Student: A phenylalanine sits on a helix near the C-terminus of this target, a DUF937 domain-containing protein from Alcaligenaceae. How does the nanobody meet it?

The target is: MTMSLLNSVLSRAASVVLGKDQKEQATLLTAFLQAVNQYPGGINGLLEAFKQGGLGAVVQSWMSQGENLPIAPAQLQQVLGHSMVDDLVSKTGLNQDSVLNHLSSLLPVVVDKIFSQNNNTVNDSGQVDMSQVMSTVFAMLTKK

The starting nanobody is: EVQLVESGGGLVQAGGSLRLSCVASGINSDLDFAAWYRQPPGNERDWVATIADDITLYADSVKGRFTVSRDNAKNTLYLQMNSLEPEDTATYYCWDYERKIWGQGTLVTVSS

Here is the predicted structure of the unmutated complex.
């Protein structure tokens, strides 16, 4: 293998904006947003499920200024249910623990961005505008 | 540098179909995380569809009629548009989320 061919392969890999972990997070987020937009009442219906599950204060912290309260993977699975988690596993190819761990880290940020003060991101049916959310999330994941 | 070039636009009768292509050129021009947008005449650019790896998302107005797909071997993003309506008339743009670049657009006109 010549140096020219090896340099071409290394250059191609080095030009990738997202690493493997960040690509997994972006893919999972996209699958999650797809699931949210199919959820009854959209994002609002899902947030109501969090409130019914006793996590209202946690969700409220994500939507307001200040520190976001954490959510444990077990709490997240309890609210999302087995059906949604299995769907995310199937769509992403990640195992259940990875799905729950990534979402536990991403969800507070995602909800905060969806309900930011410039909240053109959610329509009357609870559907999320992917253009702003995806651009913001990719900016965070590619932070330099 | 990466460039995106859309093609496949044109004039089509309502109920018809078109397939748009967006070819990415340049070094490391993968389209793993990309989208289609459209800009109707006199209006803002609207999101149409996103592909992230193998997962697809669609705006409500096009769901069931449009299909986004990608051929990584050709660095090409596709938008299959079926059951076209006059409201689909717009300039269609390809967007690369990672590199934050737009294509130049391809005009689609749907007549009654």
């Amino acid at each position: 293998m010549t140096m020219s061919l090896l340099n071409s392969v290394l250059s191609r890999a080095a030009s990738v904006v997202l690493g493997k972990d960040q690509k997994e997070q972006a893919t999972l987020l996209t699958a999650f947003l797809q699931a949210v937009n199919q959820y009854p009442g959209g994002i609002n219906g899902l947030l109501e499920a969090f409130k019914q599950g006793g996590l209202g204060a946690v969700v409220q912290s994500w939507m307001s200024q200040g520190e976001n309260l954490p959510i444990a993977p077990a709490q997240l699975q309890q609210v999302l249910g087995h059906s949604m988690v299995d769907d995310l596993v199937s769509k992403t190819g990640l195992n259940q623990d990875s799905v729950l761990n990534h979402l536990s880290s991403l969800l507070p940020v995602v909800v905060d961005k969806i309900f930011s003060q410039n909240n053109n991101t959610v329509n009357d049916s609870g559907q999320v505008d992917m253009s702003q959310v995806m651009s913001t999330v990719f900016a965070m994941l590619t932070k330099k | 540098e990466v460039q995106l070039v859309e093609s496949g636009g044109g004039l089509v009768q309502a109920g018809g179909s078109l397939r748009l292509s967006c070819v990415a050129s340049g070094i490391n021009s993968d389209l793993d995380f990309a989208a289609w947008y459209r800009q109707p005449p006199g209006n803002e650019r609207d999101w149409v569809a996103t592909i992230a790896d193998d997962i697809t998302l669609y705006a409500d107005s096009v769901k069931g009629r449009f299909t986004v797909s990608r051929d990584n071997a050709k660095n090409t993003l596709y938008l299959q548009m079926n059951s076209l309506e006059p409201e689909d008339t717009a300039t269609y743009y390809c967007w690369d989320y990672e590199r934050k670049i737009w294509g130049q657009g391809t005009l689609v006109t749907v007549s009654s």

Tutor: That is Phe138, and the binder's Phe33 and Tyr97 rest against it, while CDR2 lies along the target helix bearing Thr27, Thr30 and Gln34. All structures and outcomes here are computed, with no binding measured. Numbering is sequential along each chain, not by an antibody scheme. We compare each candidate with the reference, the best design so far.

Student: How does a candidate with aspartate 54 to serine and isoleucine 55 to valine fare?

Tutor: It is predicted to fare better, and becomes the reference. In CDR2, Asp54 has no steady contact, whereas Ser54 hydrogen-bonds to the backbone of target Lys91. The smaller Val55 keeps isoleucine's packing partners. The new bond may help, but neither mutation appears alone.

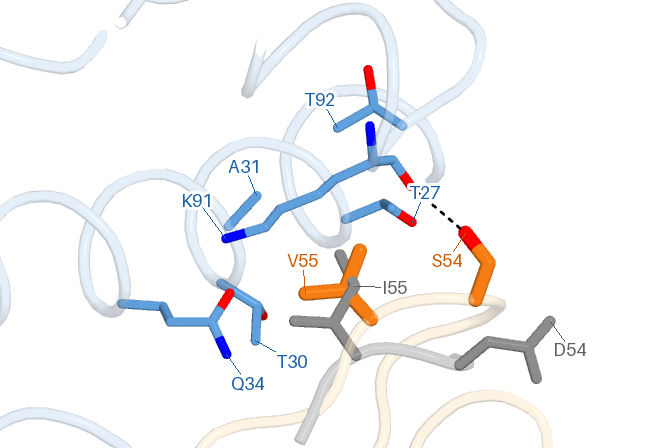
Aspartate 54 to serine and isoleucine 55 to valine, with old side chains gray, new ones orange, and target residues including Thr30 and Lys91 blue. The close-ups each come from a single predicted structure, whose polar contacts are dashed; a bond that most other predictions lack is treated as absent in the text.

Student: Do phenylalanine 33 to glycine and glutamate 98 to aspartate reduce binding?

Tutor: Yes, predicted binding drops sharply, with no reliable pose. Glycine removes the CDR1 ring lying against target Lys23 and Ala26, and aspartate shortens a CDR3 side chain that only grazes target Leu18 and Lys23. Either could be responsible.

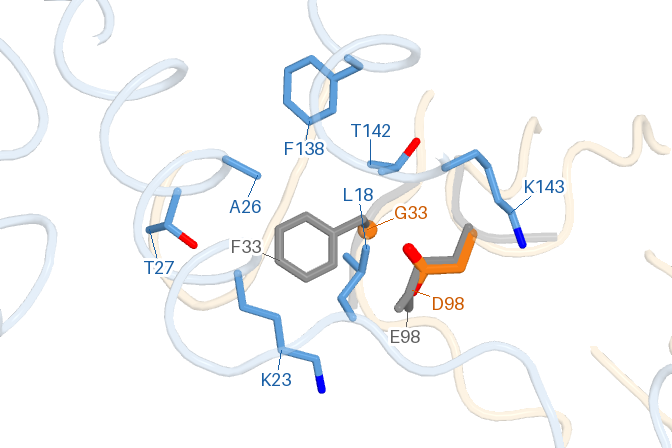
Phenylalanine 33 to glycine and glutamate 98 to aspartate, overlaid near target Leu18, Lys23 and Ala26.

Student: Would valine 55 to glutamate make a stronger or weaker candidate?

Tutor: Much weaker, the prediction suggests. Val55 nestles against target Thr27, Thr30, Ala31 and Lys91, and with glutamate the binder finds no convincing placement. Burying a charge there probably costs more than the nearby lysine repays.

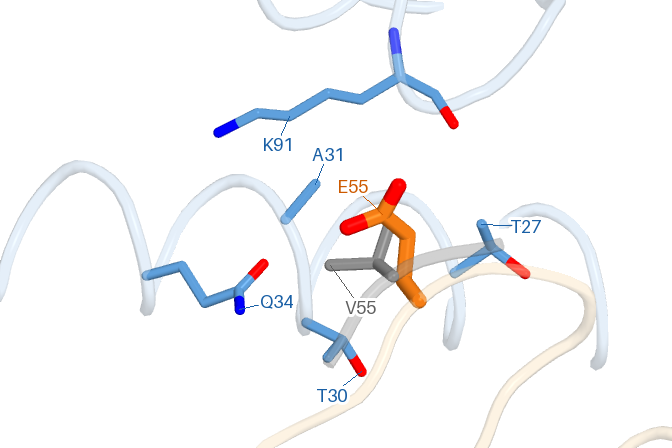
Valine 55 to glutamate beside target Thr30, Ala31 and Lys91.

Student: Is the interaction likely to be reinforced by threonine 56 to serine and leucine 57 to glutamate?

Tutor: No, it is predicted to be badly undermined, leaving the pose uncertain. Thr56 bonds to target Gln34 through its backbone, which serine could also do. Leu57 touches target Leu33, Met130 and Met134, a greasy patch, so the added charge is the likelier culprit, though not isolated.

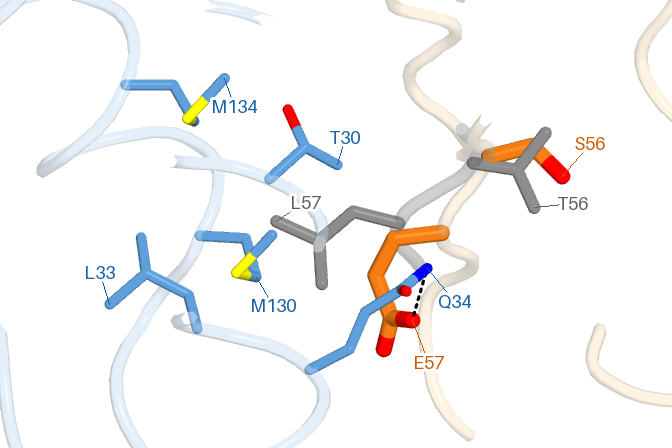
Threonine 56 to serine and leucine 57 to glutamate near target Gln34, Met130 and Met134.

Student: Does lysine 100 to aspartate weaken binding?

Tutor: No, it greatly strengthens predicted binding and joins the reference. In CDR3, Lys100 lies against target Lys143, whereas Asp100 has no steady partner, so relief of charge repulsion is a plausible reason. The binder's Tyr37 and Trp95 also gain packing on target Phe138, and its Tyr97 on target Leu18, although its Ser54 hydrogen bond is lost.

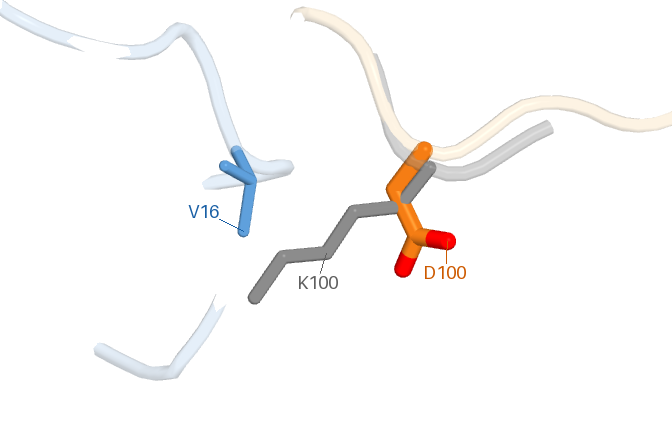
Lysine 100 to aspartate, superimposed, with target Val16.

Student: Would leucine 57 to phenylalanine with tyrosine 97 to alanine help or hurt?

Tutor: Hurt, severely, in the model, and no dependable pose emerges. Leu57 contacts target Leu33, Gln34 and Met134, while Tyr97 covers target Leu18 and Phe138. Two packing sites change together, and these contacts cannot assign the blame.

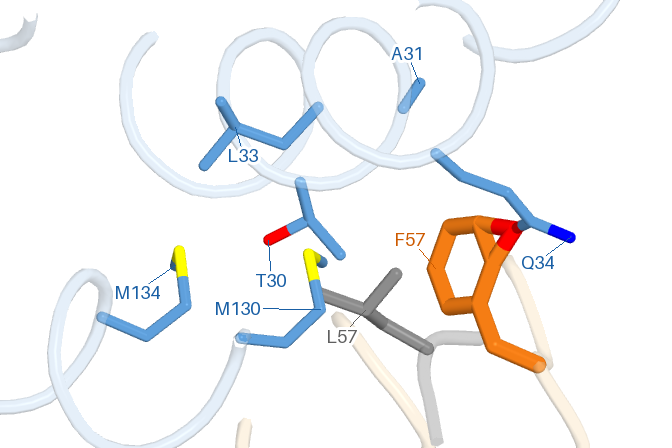
Leucine 57 to phenylalanine near target Leu33, Gln34 and Met134.

Student: How about leucine 57 to tyrosine with tyrosine 97 to tryptophan?

Tutor: That is predicted to fare far worse, again without a trustworthy pose. The same two packing positions both grow, and position 57 brings a hydroxyl toward nonpolar target residues. Crowding or a buried polar group could be the cause.

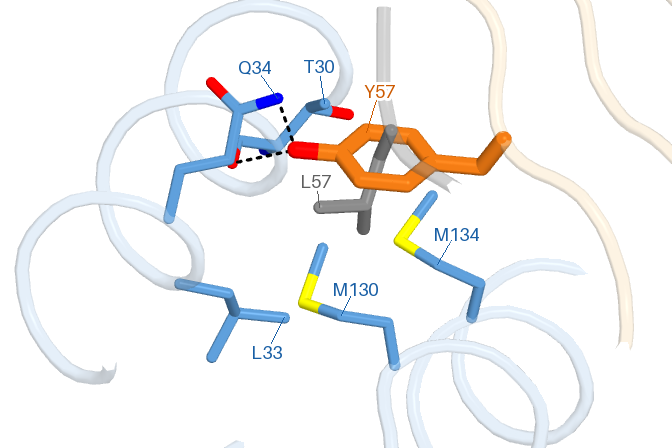
Leucine 57 to tyrosine near target Leu33, Met130 and Met134.

Student: Do aspartate 53 to glycine and leucine 57 to phenylalanine reduce binding?

Tutor: No, predicted binding increases, and both mutations carry forward. Position 53 only brushes target Thr27, before and after, but the binder shifts. Phe57 trades leucine's contacts with target Leu33 and Gln34 for Thr30, Met130 and Val133, keeping Met134. The binder's Asp30 and Asp32 gain salt bridges to target Lys23, and its Phe33 reaches target Met134, though its Tyr37, Trp47 and Thr50 lose some packing. Glycine's flexibility may let the ring settle.

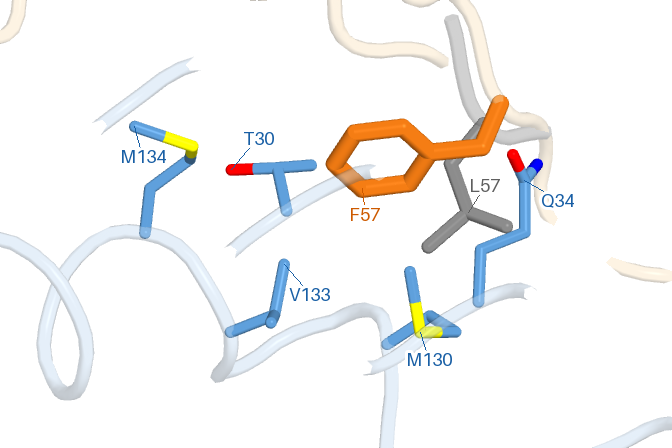
Leucine 57 to phenylalanine, superimposed near target Met130, Val133 and Met134.

Student: Would alanine 52 to tyrosine with glutamate 98 to arginine be stronger or weaker?

Tutor: Far weaker, by prediction, with no clear docking. Ala52 fits against target Thr30 and Met134, where tyrosine may lack room. Glu98 now bonds to the backbone of target Val16 and Leu18 and pairs with Lys23, which arginine would probably repel.

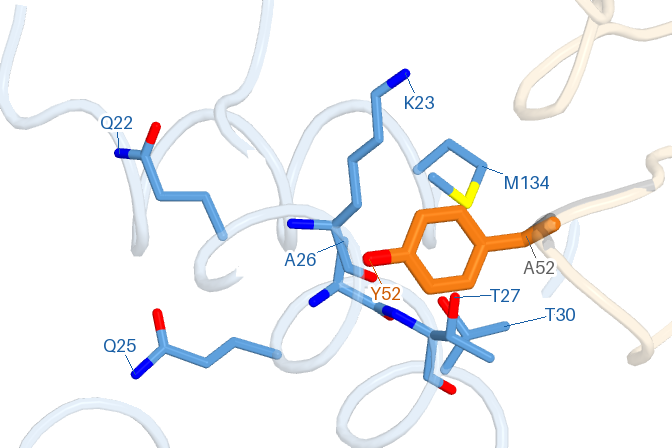
Alanine 52 to tyrosine, overlaid near target Ala26, Thr30 and Met134.

Student: Are phenylalanine 57 to tryptophan and aspartate 100 to glutamate likely to reinforce the interaction?

Tutor: No, the model has it heavily undermined and cannot place the binder reliably. Phe57 sits against the target's methionines, and Asp100 now touches target Arg12. Both mutations keep the chemistry but add size, so fit may be the problem.

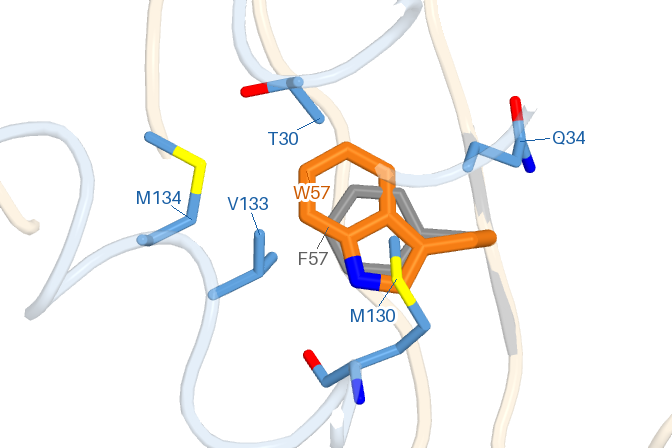
Phenylalanine 57 to tryptophan, overlaid near target Met130, Val133 and Met134.

Student: Do aspartate 30 to asparagine and tyrosine 97 to asparagine weaken binding?

Tutor: Yes, predicted binding falls steeply, and the pose is unresolved. Asn30 lacks the charge that pairs with target Lys23, while Asn97 puts a polar amide where tyrosine covers target Met134 and Phe138. Both could contribute.

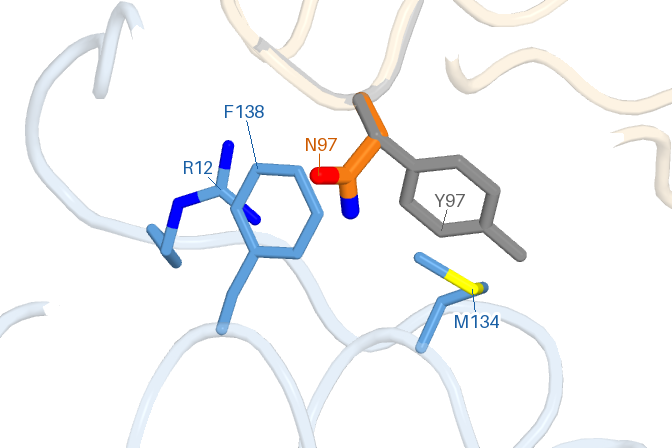
Tyrosine 97 to asparagine, overlaid near target Arg12, Met134 and Phe138.

Student: Would aspartate 30 to leucine alone help or hurt?

Tutor: It is predicted to hurt greatly, leaving no credible pose. Leucine is similarly branched but cannot form the salt bridge to target Lys23, which suggests that this CDR1 charge matters.

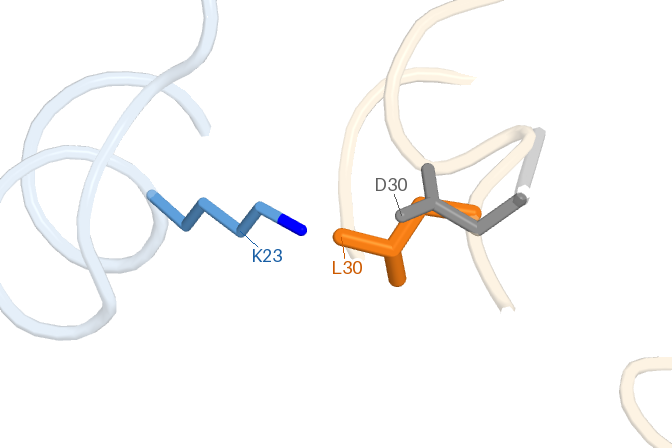
Aspartate 30 to leucine, overlaid beside target Lys23.

Student: How does aspartate 32 to glutamine with glutamate 98 to leucine fare?

Tutor: Far worse, as modelled. Both positions lose their salt bridges to target Lys23. Gln32 finds no lasting partner, and Leu98 gives up its hydrogen bonds for packing on target Leu18, Phe138 and Leu141. The binder shifts, pulling its Phe33 off target Met134 and Phe138. Nonpolar contact apparently cannot replace the polar network.

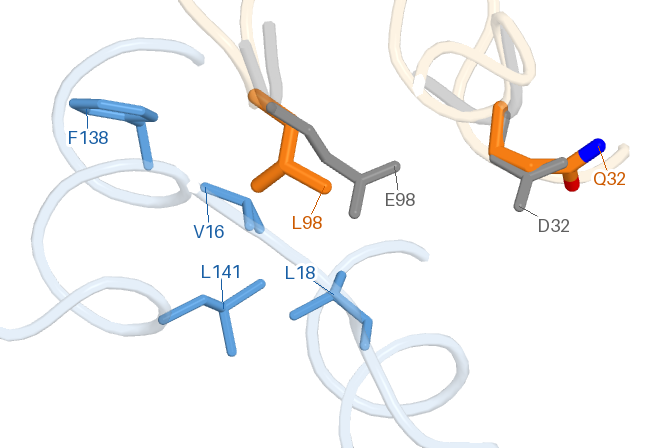
Aspartate 32 to glutamine and glutamate 98 to leucine, superimposed near target Leu18, Phe138 and Leu141.

Student: Do phenylalanine 57 to tryptophan and glutamate 98 to isoleucine reduce binding?

Tutor: Yes, the computed reduction is large. In a shifted pose, Trp57 leaves target Thr30, Val133 and Met134 for Leu33, Gln34 and Asn37. Ile98 touches target Leu18 and Thr142 without glutamate's polar bonds, and the binder's Phe33 and Ala52 lose target Met134. Either mutation might drive the displacement.

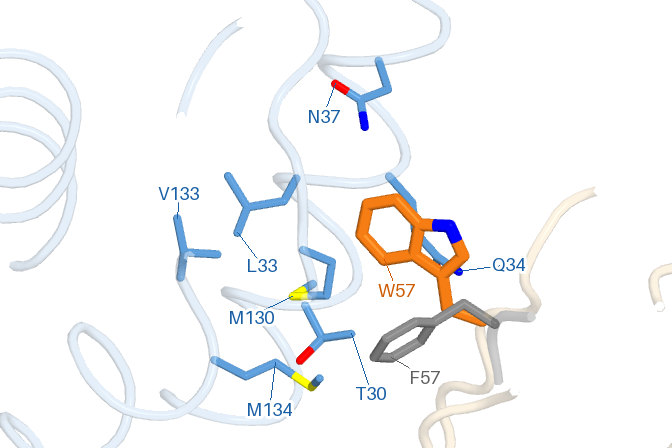
Phenylalanine 57 to tryptophan near target Leu33, Gln34, Asn37 and Met130.

Student: Is phenylalanine 33 to serine with glycine 53 to isoleucine a stronger or weaker candidate?

Tutor: Much weaker in the prediction, with no settled pose. Phe33 spans target Leu18, Lys23, Ala26, Met134 and Phe138, a surface serine could hardly cover. Isoleucine may also restrict CDR2 where glycine skims target Thr27.

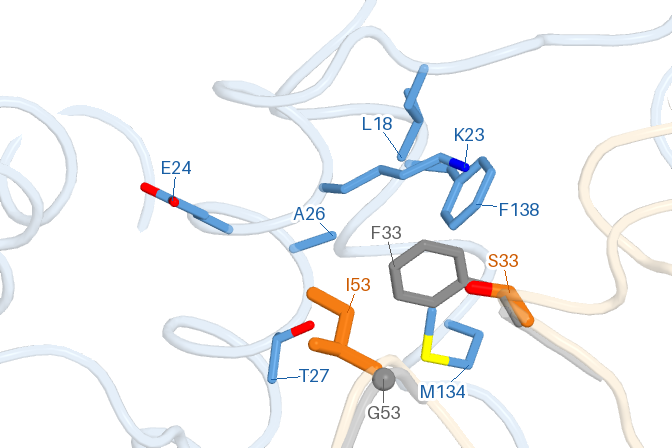
Phenylalanine 33 to serine and glycine 53 to isoleucine, overlaid near target Lys23, Thr27 and Phe138.

Student: Would aspartate 32 to asparagine and tyrosine 97 to leucine reinforce the interaction?

Tutor: No, they are expected to undermine it severely, and the placement is doubtful. Asn32 gives up a charge facing target Lys23, and Leu97 changes the shape presented to target Met134 and Phe138. Leucine remains nonpolar, so I suspect the lost charge, but cannot separate the two.

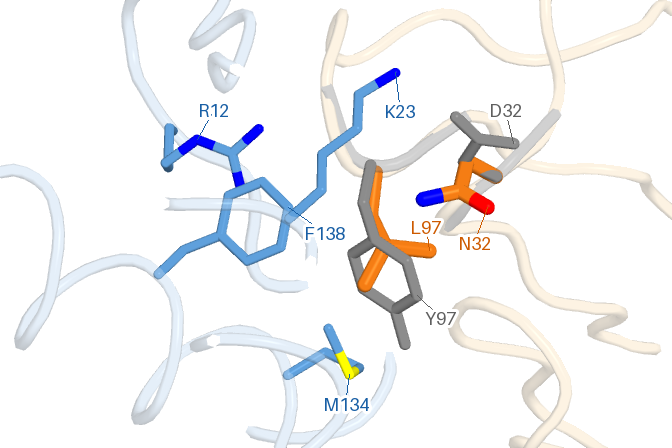
Aspartate 32 to asparagine and tyrosine 97 to leucine, overlaid near target Lys23, Met134 and Phe138.

Student: Does tyrosine 97 to alanine alone weaken binding?

Tutor: No, predicted binding looks about the same, and the reference keeps tyrosine. Ala97 loses the backbone bond to target Arg12 but still touches Met134 and Phe138. The binder's Trp95 gains contact with target Met134 as its Phe57 loses it. Notice that the earlier, much poorer candidate with Phe57 and Ala97 differs from this one only in having Asp53. Gly53 therefore seems important in this combination, although its faint contact does not explain why.

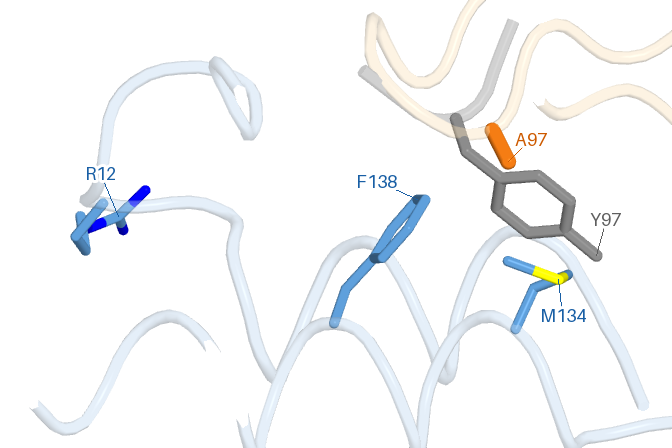
Tyrosine 97 to alanine near target Arg12, Met134 and Phe138.

Student: Which design is best overall?

Tutor: The one carrying Gly53, Ser54, Val55, Phe57 and Asp100. It is predicted to bind far better than the start, with a confidently modelled interface.

Its sequence is: EVQLVESGGGLVQAGGSLRLSCVASGINSDLDFAAWYRQPPGNERDWVATIAGSVTFYADSVKGRFTVSRDNAKNTLYLQMNSLEPEDTATYYCWDYERDIWGQGTLVTVSS

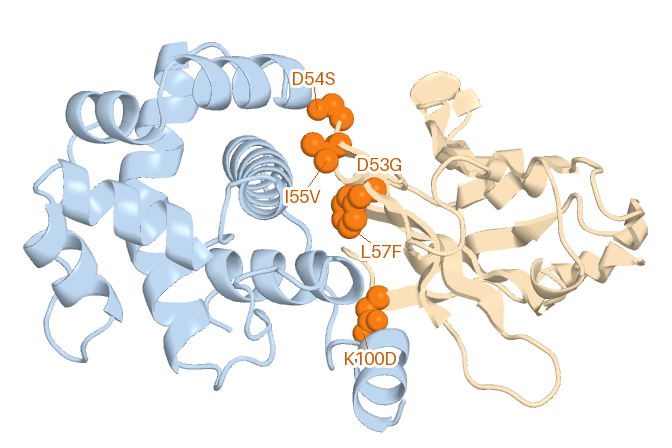
The final complex, with the target pale blue, the binder pale orange and the mutated side chains as orange spheres.

Student: So what does this target want from a binder?

Tutor: The predictions favor acidic side chains around target Lys23, supplied by Asp30, Asp32 and Glu98, with Asp30 the only one changed alone. Beside them, they favor nonpolar cover for target Met130, Val133, Met134 and Phe138, chiefly from the binder's Phe33 and Phe57, supported by its Trp47 and by tyrosine or alanine at 97. In CDR2 they favor compact residues: Ala52, flexible Gly53, hydrogen-bonding Ser54 and nonpolar Val55. They argue against glutamate at binder position 55, lysine at 100 and leucine at 30. Less certainly, because those mutations come in pairs, they discourage removing the ring at 33, adding bulk at 52, putting a charge or tryptophan at 57, and giving up the acids at 32 and 98.